User: The target is a putative P27-family phage terminase small subunit from Bacillales.

Target sequence: MAHEYKPKNIRKKAAKDVFYTLANELEKVNKLNDKTYLIINNFALLEQIKLDLIDDIRARGVVELFKNGSQEMMRDNKSVDKVMNTIERQRRLLAELRLTPASEREIVGMVATVEESDEFEKY

Starting antibody Fv, numbered sequentially along each chain: VH: QVQLQQSGPRLVRPSQTLSLTCAISGPQISKFVALWSWIRQSPSRGLEWLGRTYYIGQWLDDYAVSVKSRITVNPDTSRNQFTLQLNSVTPEDTALYYCARDGRSPDGTIIPFAYWGQGTLVTVSS VL: QSALTQPASVSGSPGQSITISCTGTSSDVRMGGVVSWYQQHPDKAPKVLLYEDSKRPSGVSSRFSGSKSGNTASLTISGLQAEDQADYHCSSLVRRGRGVFGGGTKLTVL

Modelled complex:
Amino acid sequence: MAHEYKPKNIRKKAAKDVFYTLANELEKVNKLNDKTYLIINNFALLEQIKLDLIDDIRARGVVELFKNGSQEMMRDNKSVDKVMNTIERQRRLLAELRLTPASEREIVGMVATVEESDEFEKY
Amino acid sequence: QVQLQQSGPRLVRPSQTLSLTCAISGPQISKFVALWSWIRQSPSRGLEWLGRTYYIGQWLDDYAVSVKSRITVNPDTSRNQFTLQLNSVTPEDTALYYCARDGRSPDGTIIPFAYWGQGTLVTVSS
Amino acid sequence: QSALTQPASVSGSPGQSITISCTGTSSDVRMGGVVSWYQQHPDKAPKVLLYEDSKRPSGVSSRFSGSKSGNTASLTISGLQAEDQADYHCSSLVRRGRGVFGGGTKLTVL
């Protein structure tokens, strides 16, 4: 069953590994099907997007010079907010899968998710 | 407000590891994006930025080229702290060490090194 | 990484205006790097005076002003007061947002 489901539109090995780990954990509890396949494929695609955004932060820095007309200011790299958004979207998808606590901990360990909290605190 | 409280030994022998802690009185460091830096000051070099760590779903770091082979900055979210480790120290590492955090103006502009710890004078000698 | 150059010392009398320079390469000061200024009294941690070349945080006197032209940033202190006697440091965020500091300037109020 898990061997029939393959990642779609996912190129990065780390994101494929997340897909297959999710598929395997769902198969253990007989929850791998066409519906959960869409969820885990979207989760893995978000992992790929997140990795690309982190690569951008490593390349351009966590802080960037932002221009608004003739004014300049130092701000967070725009990819920072996008990373945090993908993490939240992944958290929601993971919750929909209703994994066992052990399975959920394994996936969380692979994808470096944020702790569950209300919202980011402003300075 | 945010307060940064430093601790750690003040005397370190050459070739050992210098280890300092910065404890944060305020929000949990894993719940927002901020730049957590270590800076040192000596009469011969003035202020010298050593490196930083920051949280964006995982912890990333940036280190000054001059120390990057010897430095590690580690977050400790359970204690709301971050630490400096500087390996293989020499007397040239004798300095007043500060931890610092960035700030934000109301329009979102970064204010570099807006909050500072009290400083820890570390002497490296035999 | 580029060094930021400051004069080692400057002096002035109460009521005068003084200016402290901070000079770097085009990648540090002119090519999109912004400059911050810090005041440090003896045995105290630095305190931010200016960021983004000329902006003051809340609580910083309007006597402190900043400018940048070419490869040189300037901190100007008008109406010099005895408590302005301190060390002053410039800093820039350069490529990838890394920080560099100038060598510092000791201001003496005569």

Model: All structures and effects on binding here are a prediction model's best guesses, not measurements.

User: What does heavy-chain Tyr54Met do?

Model: It is predicted to bind much more weakly than the start. Tyr54, in CDR-H2, rests against target Ile57 and Val62, and with methionine the antibody has no reliable placement. A flexible chain may be a poor substitute for a broad ring on this hydrophobic patch. The start remains the working design.

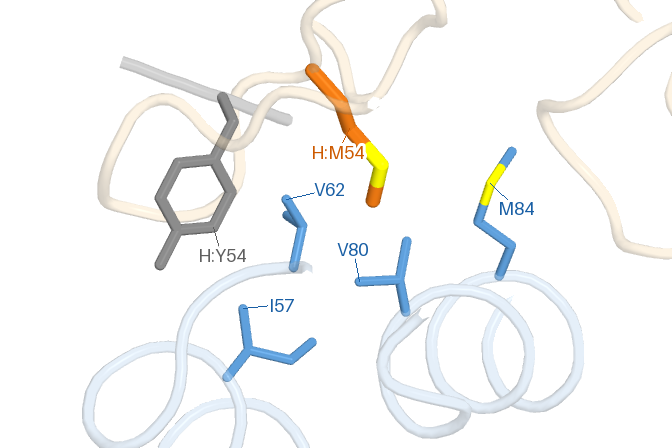
Heavy-chain Tyr54Met, with the old side chain gray, the new one orange, and target Ile57, Val62, Val80 and Met84 blue. Only one of the repeated predictions is pictured each time, with dashes for its possible hydrogen bonds; the text goes by what most predictions agree on, which may be fewer bonds.

User: What about heavy-chain Arg104Tyr?

Model: It comes out far behind in the prediction. This CDR-H3 arginine forms a salt bridge with target Asp76 and lies against target Tyr123. The variant has no dependable binding pose, plausibly because tyrosine supplies bulk without the positive charge.

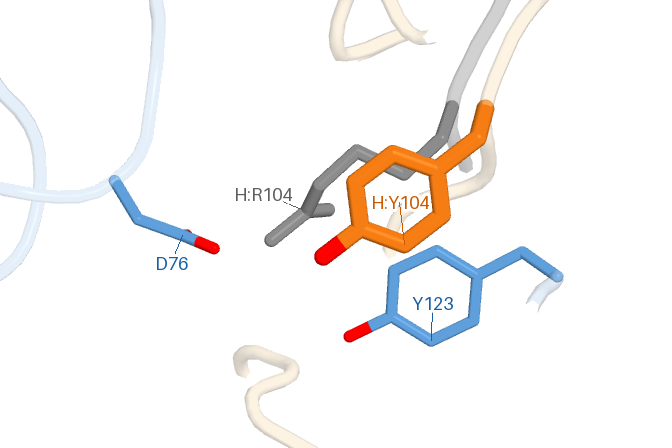
Heavy-chain Arg104Tyr overlaid on the working design's pose, beside target Asp76 and Tyr123.

User: And heavy-chain Arg104Pro?

Model: It underperforms in silico, though less severely than tyrosine. Proline cannot pair with target Asp76 either, and it restricts the loop's backbone. The pose is too uncertain to explain the smaller penalty.

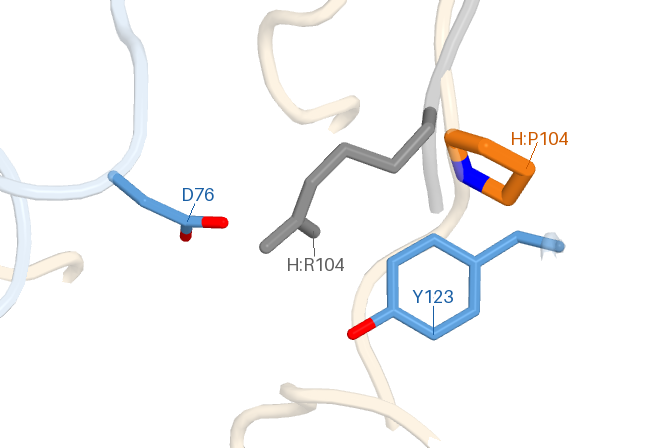
Heavy-chain Arg104Pro overlaid on the working design's pose, beside target Asp76 and Tyr123.

User: How does heavy-chain Arg104Asn fare?

Model: It is expected to reduce affinity sharply, and no convincing complex emerges. Asparagine can donate hydrogen bonds but is neutral, which suggests that polarity alone cannot replace the salt bridge to target Asp76. The working design keeps arginine.

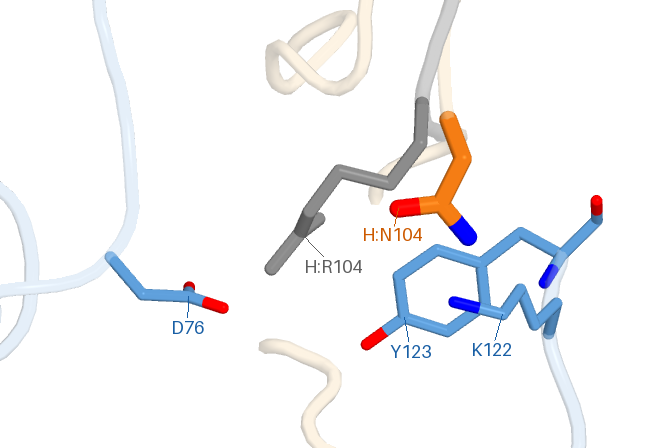
Heavy-chain Arg104Asn overlaid on the working design's pose, near target Asp76, Lys122 and Tyr123.

User: What happens with heavy-chain Gln58Trp plus light-chain Leu93Ile?

Model: The pair underperforms by a wide margin in silico and is dropped. Before the change, Gln58 in CDR-H2 touches target Ile54, and Leu93 in CDR-L3 touches target Met74. Afterward, the contacts cannot be read reliably. Tryptophan's bulk or isoleucine's branching near the backbone could disturb the fit, but their effects cannot be separated.

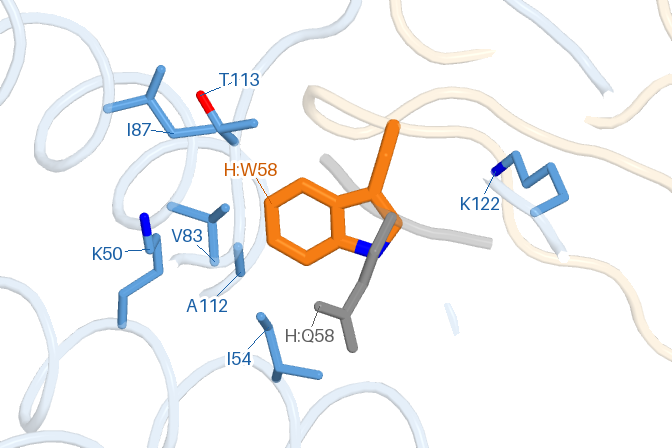
Heavy-chain Gln58Trp, with target residues including Lys50, Ile54, Val83 and Ile87.

User: And light-chain Leu93Val alone?

Model: Predicted affinity is about the same. Valine keeps the contact with target Met74 and adds target Leu65. Elsewhere, light-chain Arg30 gains a salt bridge to target Glu72, while heavy-chain contacts with target Met73 and Tyr123 disappear. The site seems to tolerate a smaller hydrophobic residue, but leucine stays.

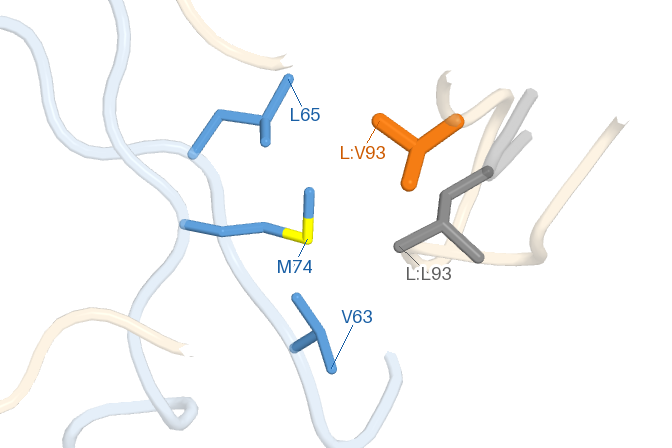
Light-chain Leu93Val beside target Val63, Leu65 and Met74.

User: What does heavy-chain Gln28Ser do?

Model: It is predicted to bind much more tightly and becomes the working design. Gln28, in CDR-H1, has no consistent target contact, and serine only grazes target Glu115. The larger change is nearby: heavy-chain Phe32 now settles against Val80, Met84 and Ile87 on a target helix, although heavy-chain Arg104 loses touch with target Tyr123. The benefit may be indirect, with the smaller residue letting the loop bring its aromatic ring onto a hydrophobic surface.

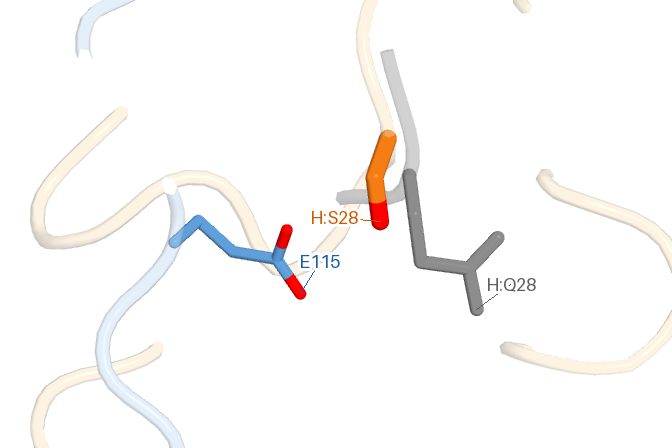
Heavy-chain Gln28Ser near target Glu115, with the earlier antibody overlaid on the variant's pose.

User: How about heavy-chain Leu60Tyr?

Model: It falls far behind the new working design in the prediction. Leu60, in CDR-H2, sits against Ile54 and Arg58 on a target helix, whereas the variant finds no trustworthy placement. Tyrosine's longer, rigid side chain may not fit there, and leucine is retained.

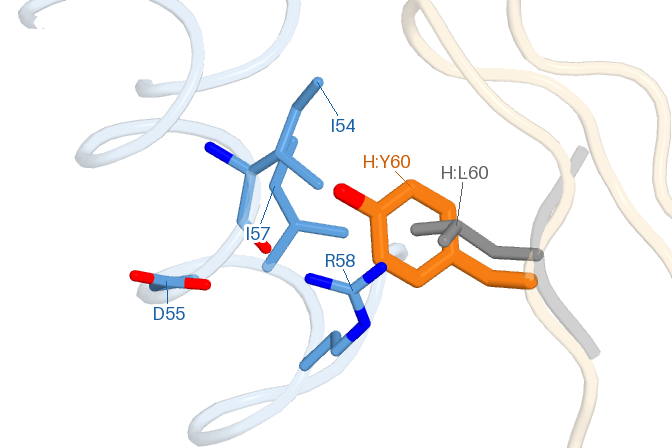
Heavy-chain Leu60Tyr overlaid on the working design's pose, by target Ile54, Asp55, Ile57 and Arg58.

User: And heavy-chain Gly26Phe?

Model: It comes out level in silico and is not adopted. Neither residue makes lasting contact with the target from this CDR-H1 position, so the ring apparently has nothing to bury itself against. Light-chain Arg96 gains a hydrogen bond to the backbone of target Ala59, without evident benefit.

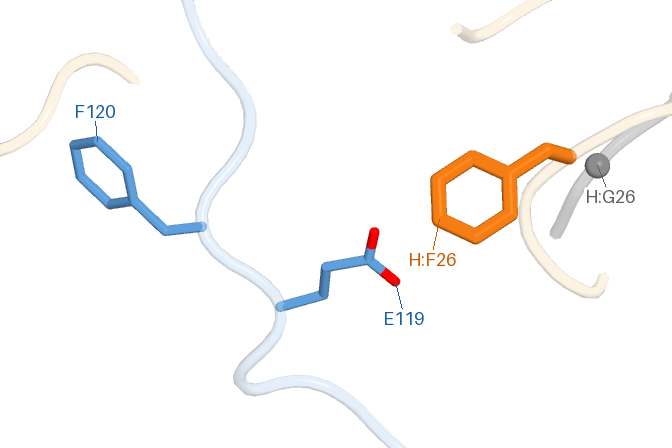
Heavy-chain Gly26Phe with target Glu119 and Phe120.

User: What comes of heavy-chain Val33Asn?

Model: It is expected to enhance affinity and joins the working design. Valine in this CDR-H1 position leans on target Val80. Asparagine preserves that contact and adds a hydrogen bond to target Asp76, so its small amide probably suits this border between hydrophobic and charged surface. Heavy-chain Pro112 and Tyr115 also pick up target Met74 and Glu121, respectively, while heavy-chain Phe32 lets go of target Ile87.

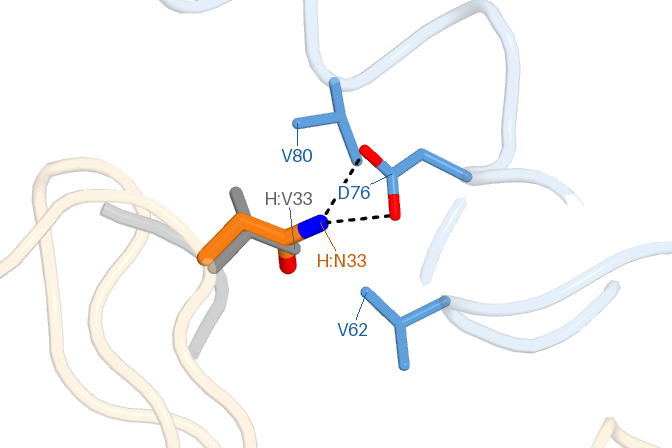
Heavy-chain Val33Asn beside target Val62, Asp76 and Val80.

User: What about heavy-chain Gly57Arg with light-chain Gly32Lys?

Model: This variant is predicted to bind far more weakly, so both glycines stay. Gly57 in CDR-H2 only brushes target Ile87 and Ala112, and Gly32 in CDR-L1 just reaches target Glu72. With both replaced, the pose is uncertain. Long, charged side chains might crowd the interface, or the loops might need glycine's backbone freedom, but neither mutation can be singled out.

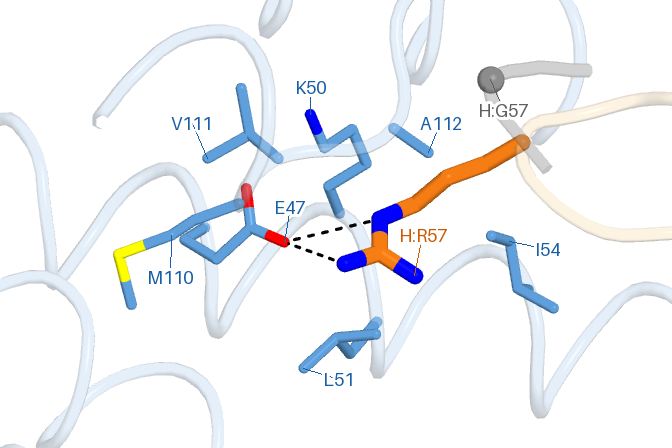
Heavy-chain Gly57Arg, with target residues including Glu47, Lys50, Ile54 and Ala112.

User: How does heavy-chain Pro27Asn compare?

Model: Expected affinity is essentially unchanged. Pro27, in CDR-H1, has no persistent target contact in the working design, and asparagine makes none either. Proline's rigidity seems dispensable here, but replacing it offers no gain, and it stays.

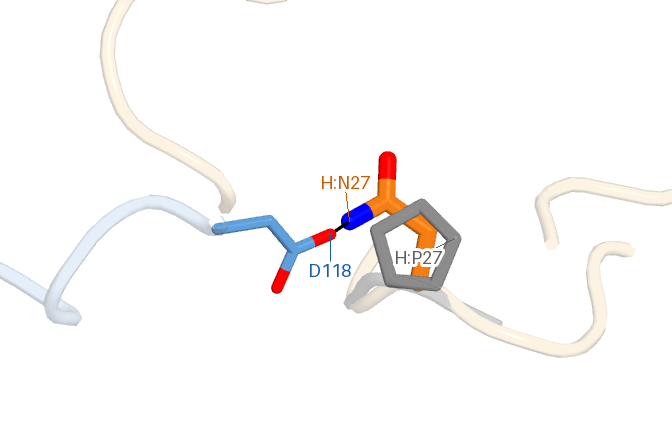
Heavy-chain Pro27Asn with target Asp118.

User: And heavy-chain Arg104Lys together with light-chain Gly99Tyr?

Model: The pair outperforms the working design in silico, and both mutations are carried forward. Lysine keeps arginine's salt bridge to target Asp76 and the backbone-to-backbone hydrogen bond with target Glu121, and it adds contact with target Phe120. This fits the idea that position 104 needs a positive charge.

In CDR-L3, Tyr99 reaches target Met74, where glycine has no stable contact. Target Glu72 also trades its contact with light-chain Val34 for a salt bridge with light-chain Arg30. Either mutation, or both, could account for the gain.

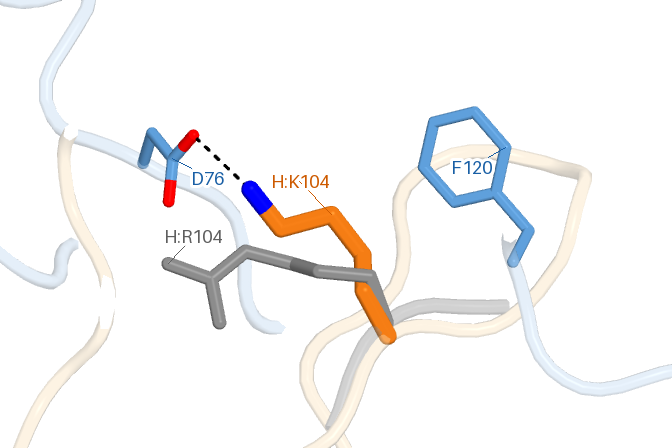
Heavy-chain Arg104Lys beside target Asp76 and Phe120.

User: What does heavy-chain Pro112Leu do?

Model: It is expected to reduce affinity greatly and is not kept. Pro112, in CDR-H3, rests on target Met74, but leucine makes no regular target contact and the pose shifts. Target Val80 and Val83 now meet heavy-chain Ile56 in place of heavy-chain Phe32, and heavy-chain Lys31 leaves target Ser117. Proline may hold the loop in a shape that positions the wider interface.

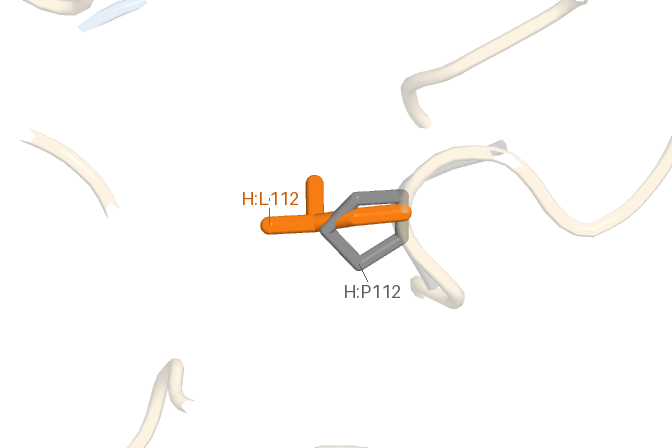
Heavy-chain Pro112Leu, with the earlier antibody overlaid on the variant's pose.

User: How about heavy-chain Lys31Arg?

Model: It roughly ties in the prediction, so lysine remains. Both residues lie against target Ser117 from CDR-H1, suggesting that either long, positive side chain serves. Elsewhere, light-chain Leu93 gains contact with target Glu64, and light-chain Arg30 loses its salt bridge to target Glu72.

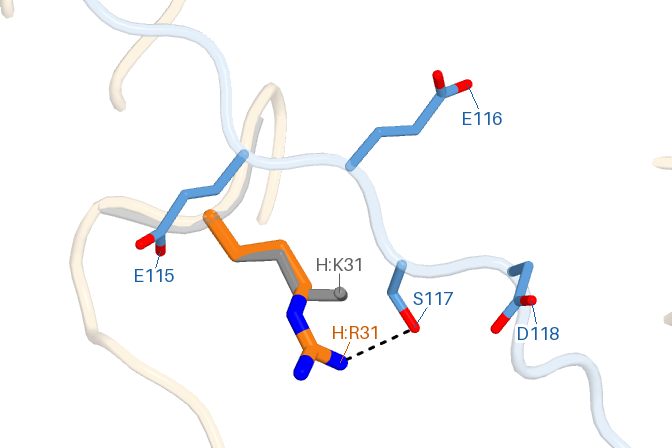
Heavy-chain Lys31Arg near target Glu115, Glu116, Ser117 and Asp118.

User: Which design is best overall?

Model: The one carrying heavy-chain Gln28Ser, Val33Asn and Arg104Lys with light-chain Gly99Tyr. It comes out far ahead of the start in the prediction, with a confidently modelled interface.

Its sequences: VH: QVQLQQSGPRLVRPSQTLSLTCAISGPSISKFNALWSWIRQSPSRGLEWLGRTYYIGQWLDDYAVSVKSRITVNPDTSRNQFTLQLNSVTPEDTALYYCARDGKSPDGTIIPFAYWGQGTLVTVSS VL: QSALTQPASVSGSPGQSITISCTGTSSDVRMGGVVSWYQQHPDKAPKVLLYEDSKRPSGVSSRFSGSKSGNTASLTISGLQAEDQADYHCSSLVRRGRYVFGGGTKLTVL

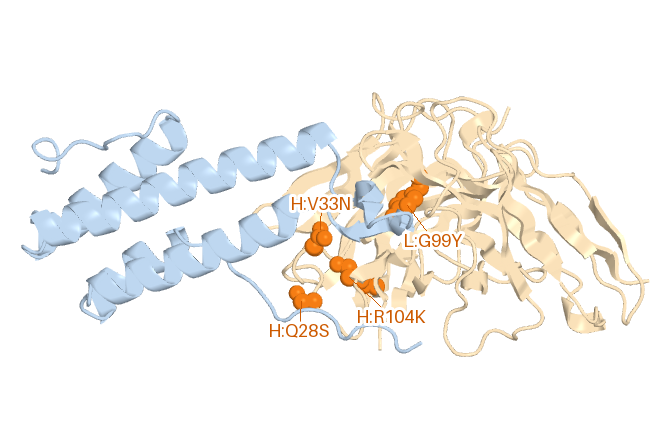
The whole final complex, with the target pale blue, the antibody pale orange and side chains that differ from the start as orange spheres.

User: What does this target want from a binder?

Model: The predictions favor two partners for target Asp76: a positive side chain at heavy-chain 104 and a small hydrogen-bonding one, asparagine, at heavy-chain 33. Around them, they favor well-fitted hydrophobic contacts. Heavy-chain Phe32 covers target Val80, Val83 and Met84, apparently helped by a small serine at heavy-chain 28, which in the final complex hydrogen-bonds to target Glu115. Heavy-chain Tyr54 supplies a ring for target Val62, and heavy-chain Leu60 an aliphatic partner for target Ile54. Target Met74 is surrounded by heavy-chain Ile110 and Pro112 and light-chain Val34, Leu93 and Tyr99, with Ile110 also pairing with its backbone.

On the heavy chain, the predictions argue against losing the charge at 104, or placing methionine at 54, tyrosine at 60 or leucine at 112. Heavy-chain Gln58Trp with light-chain Leu93Ile, and heavy-chain Gly57Arg with light-chain Gly32Lys, are disfavored as pairs. The substitutions tried at heavy-chain 26, 27 and 31 make little predicted difference.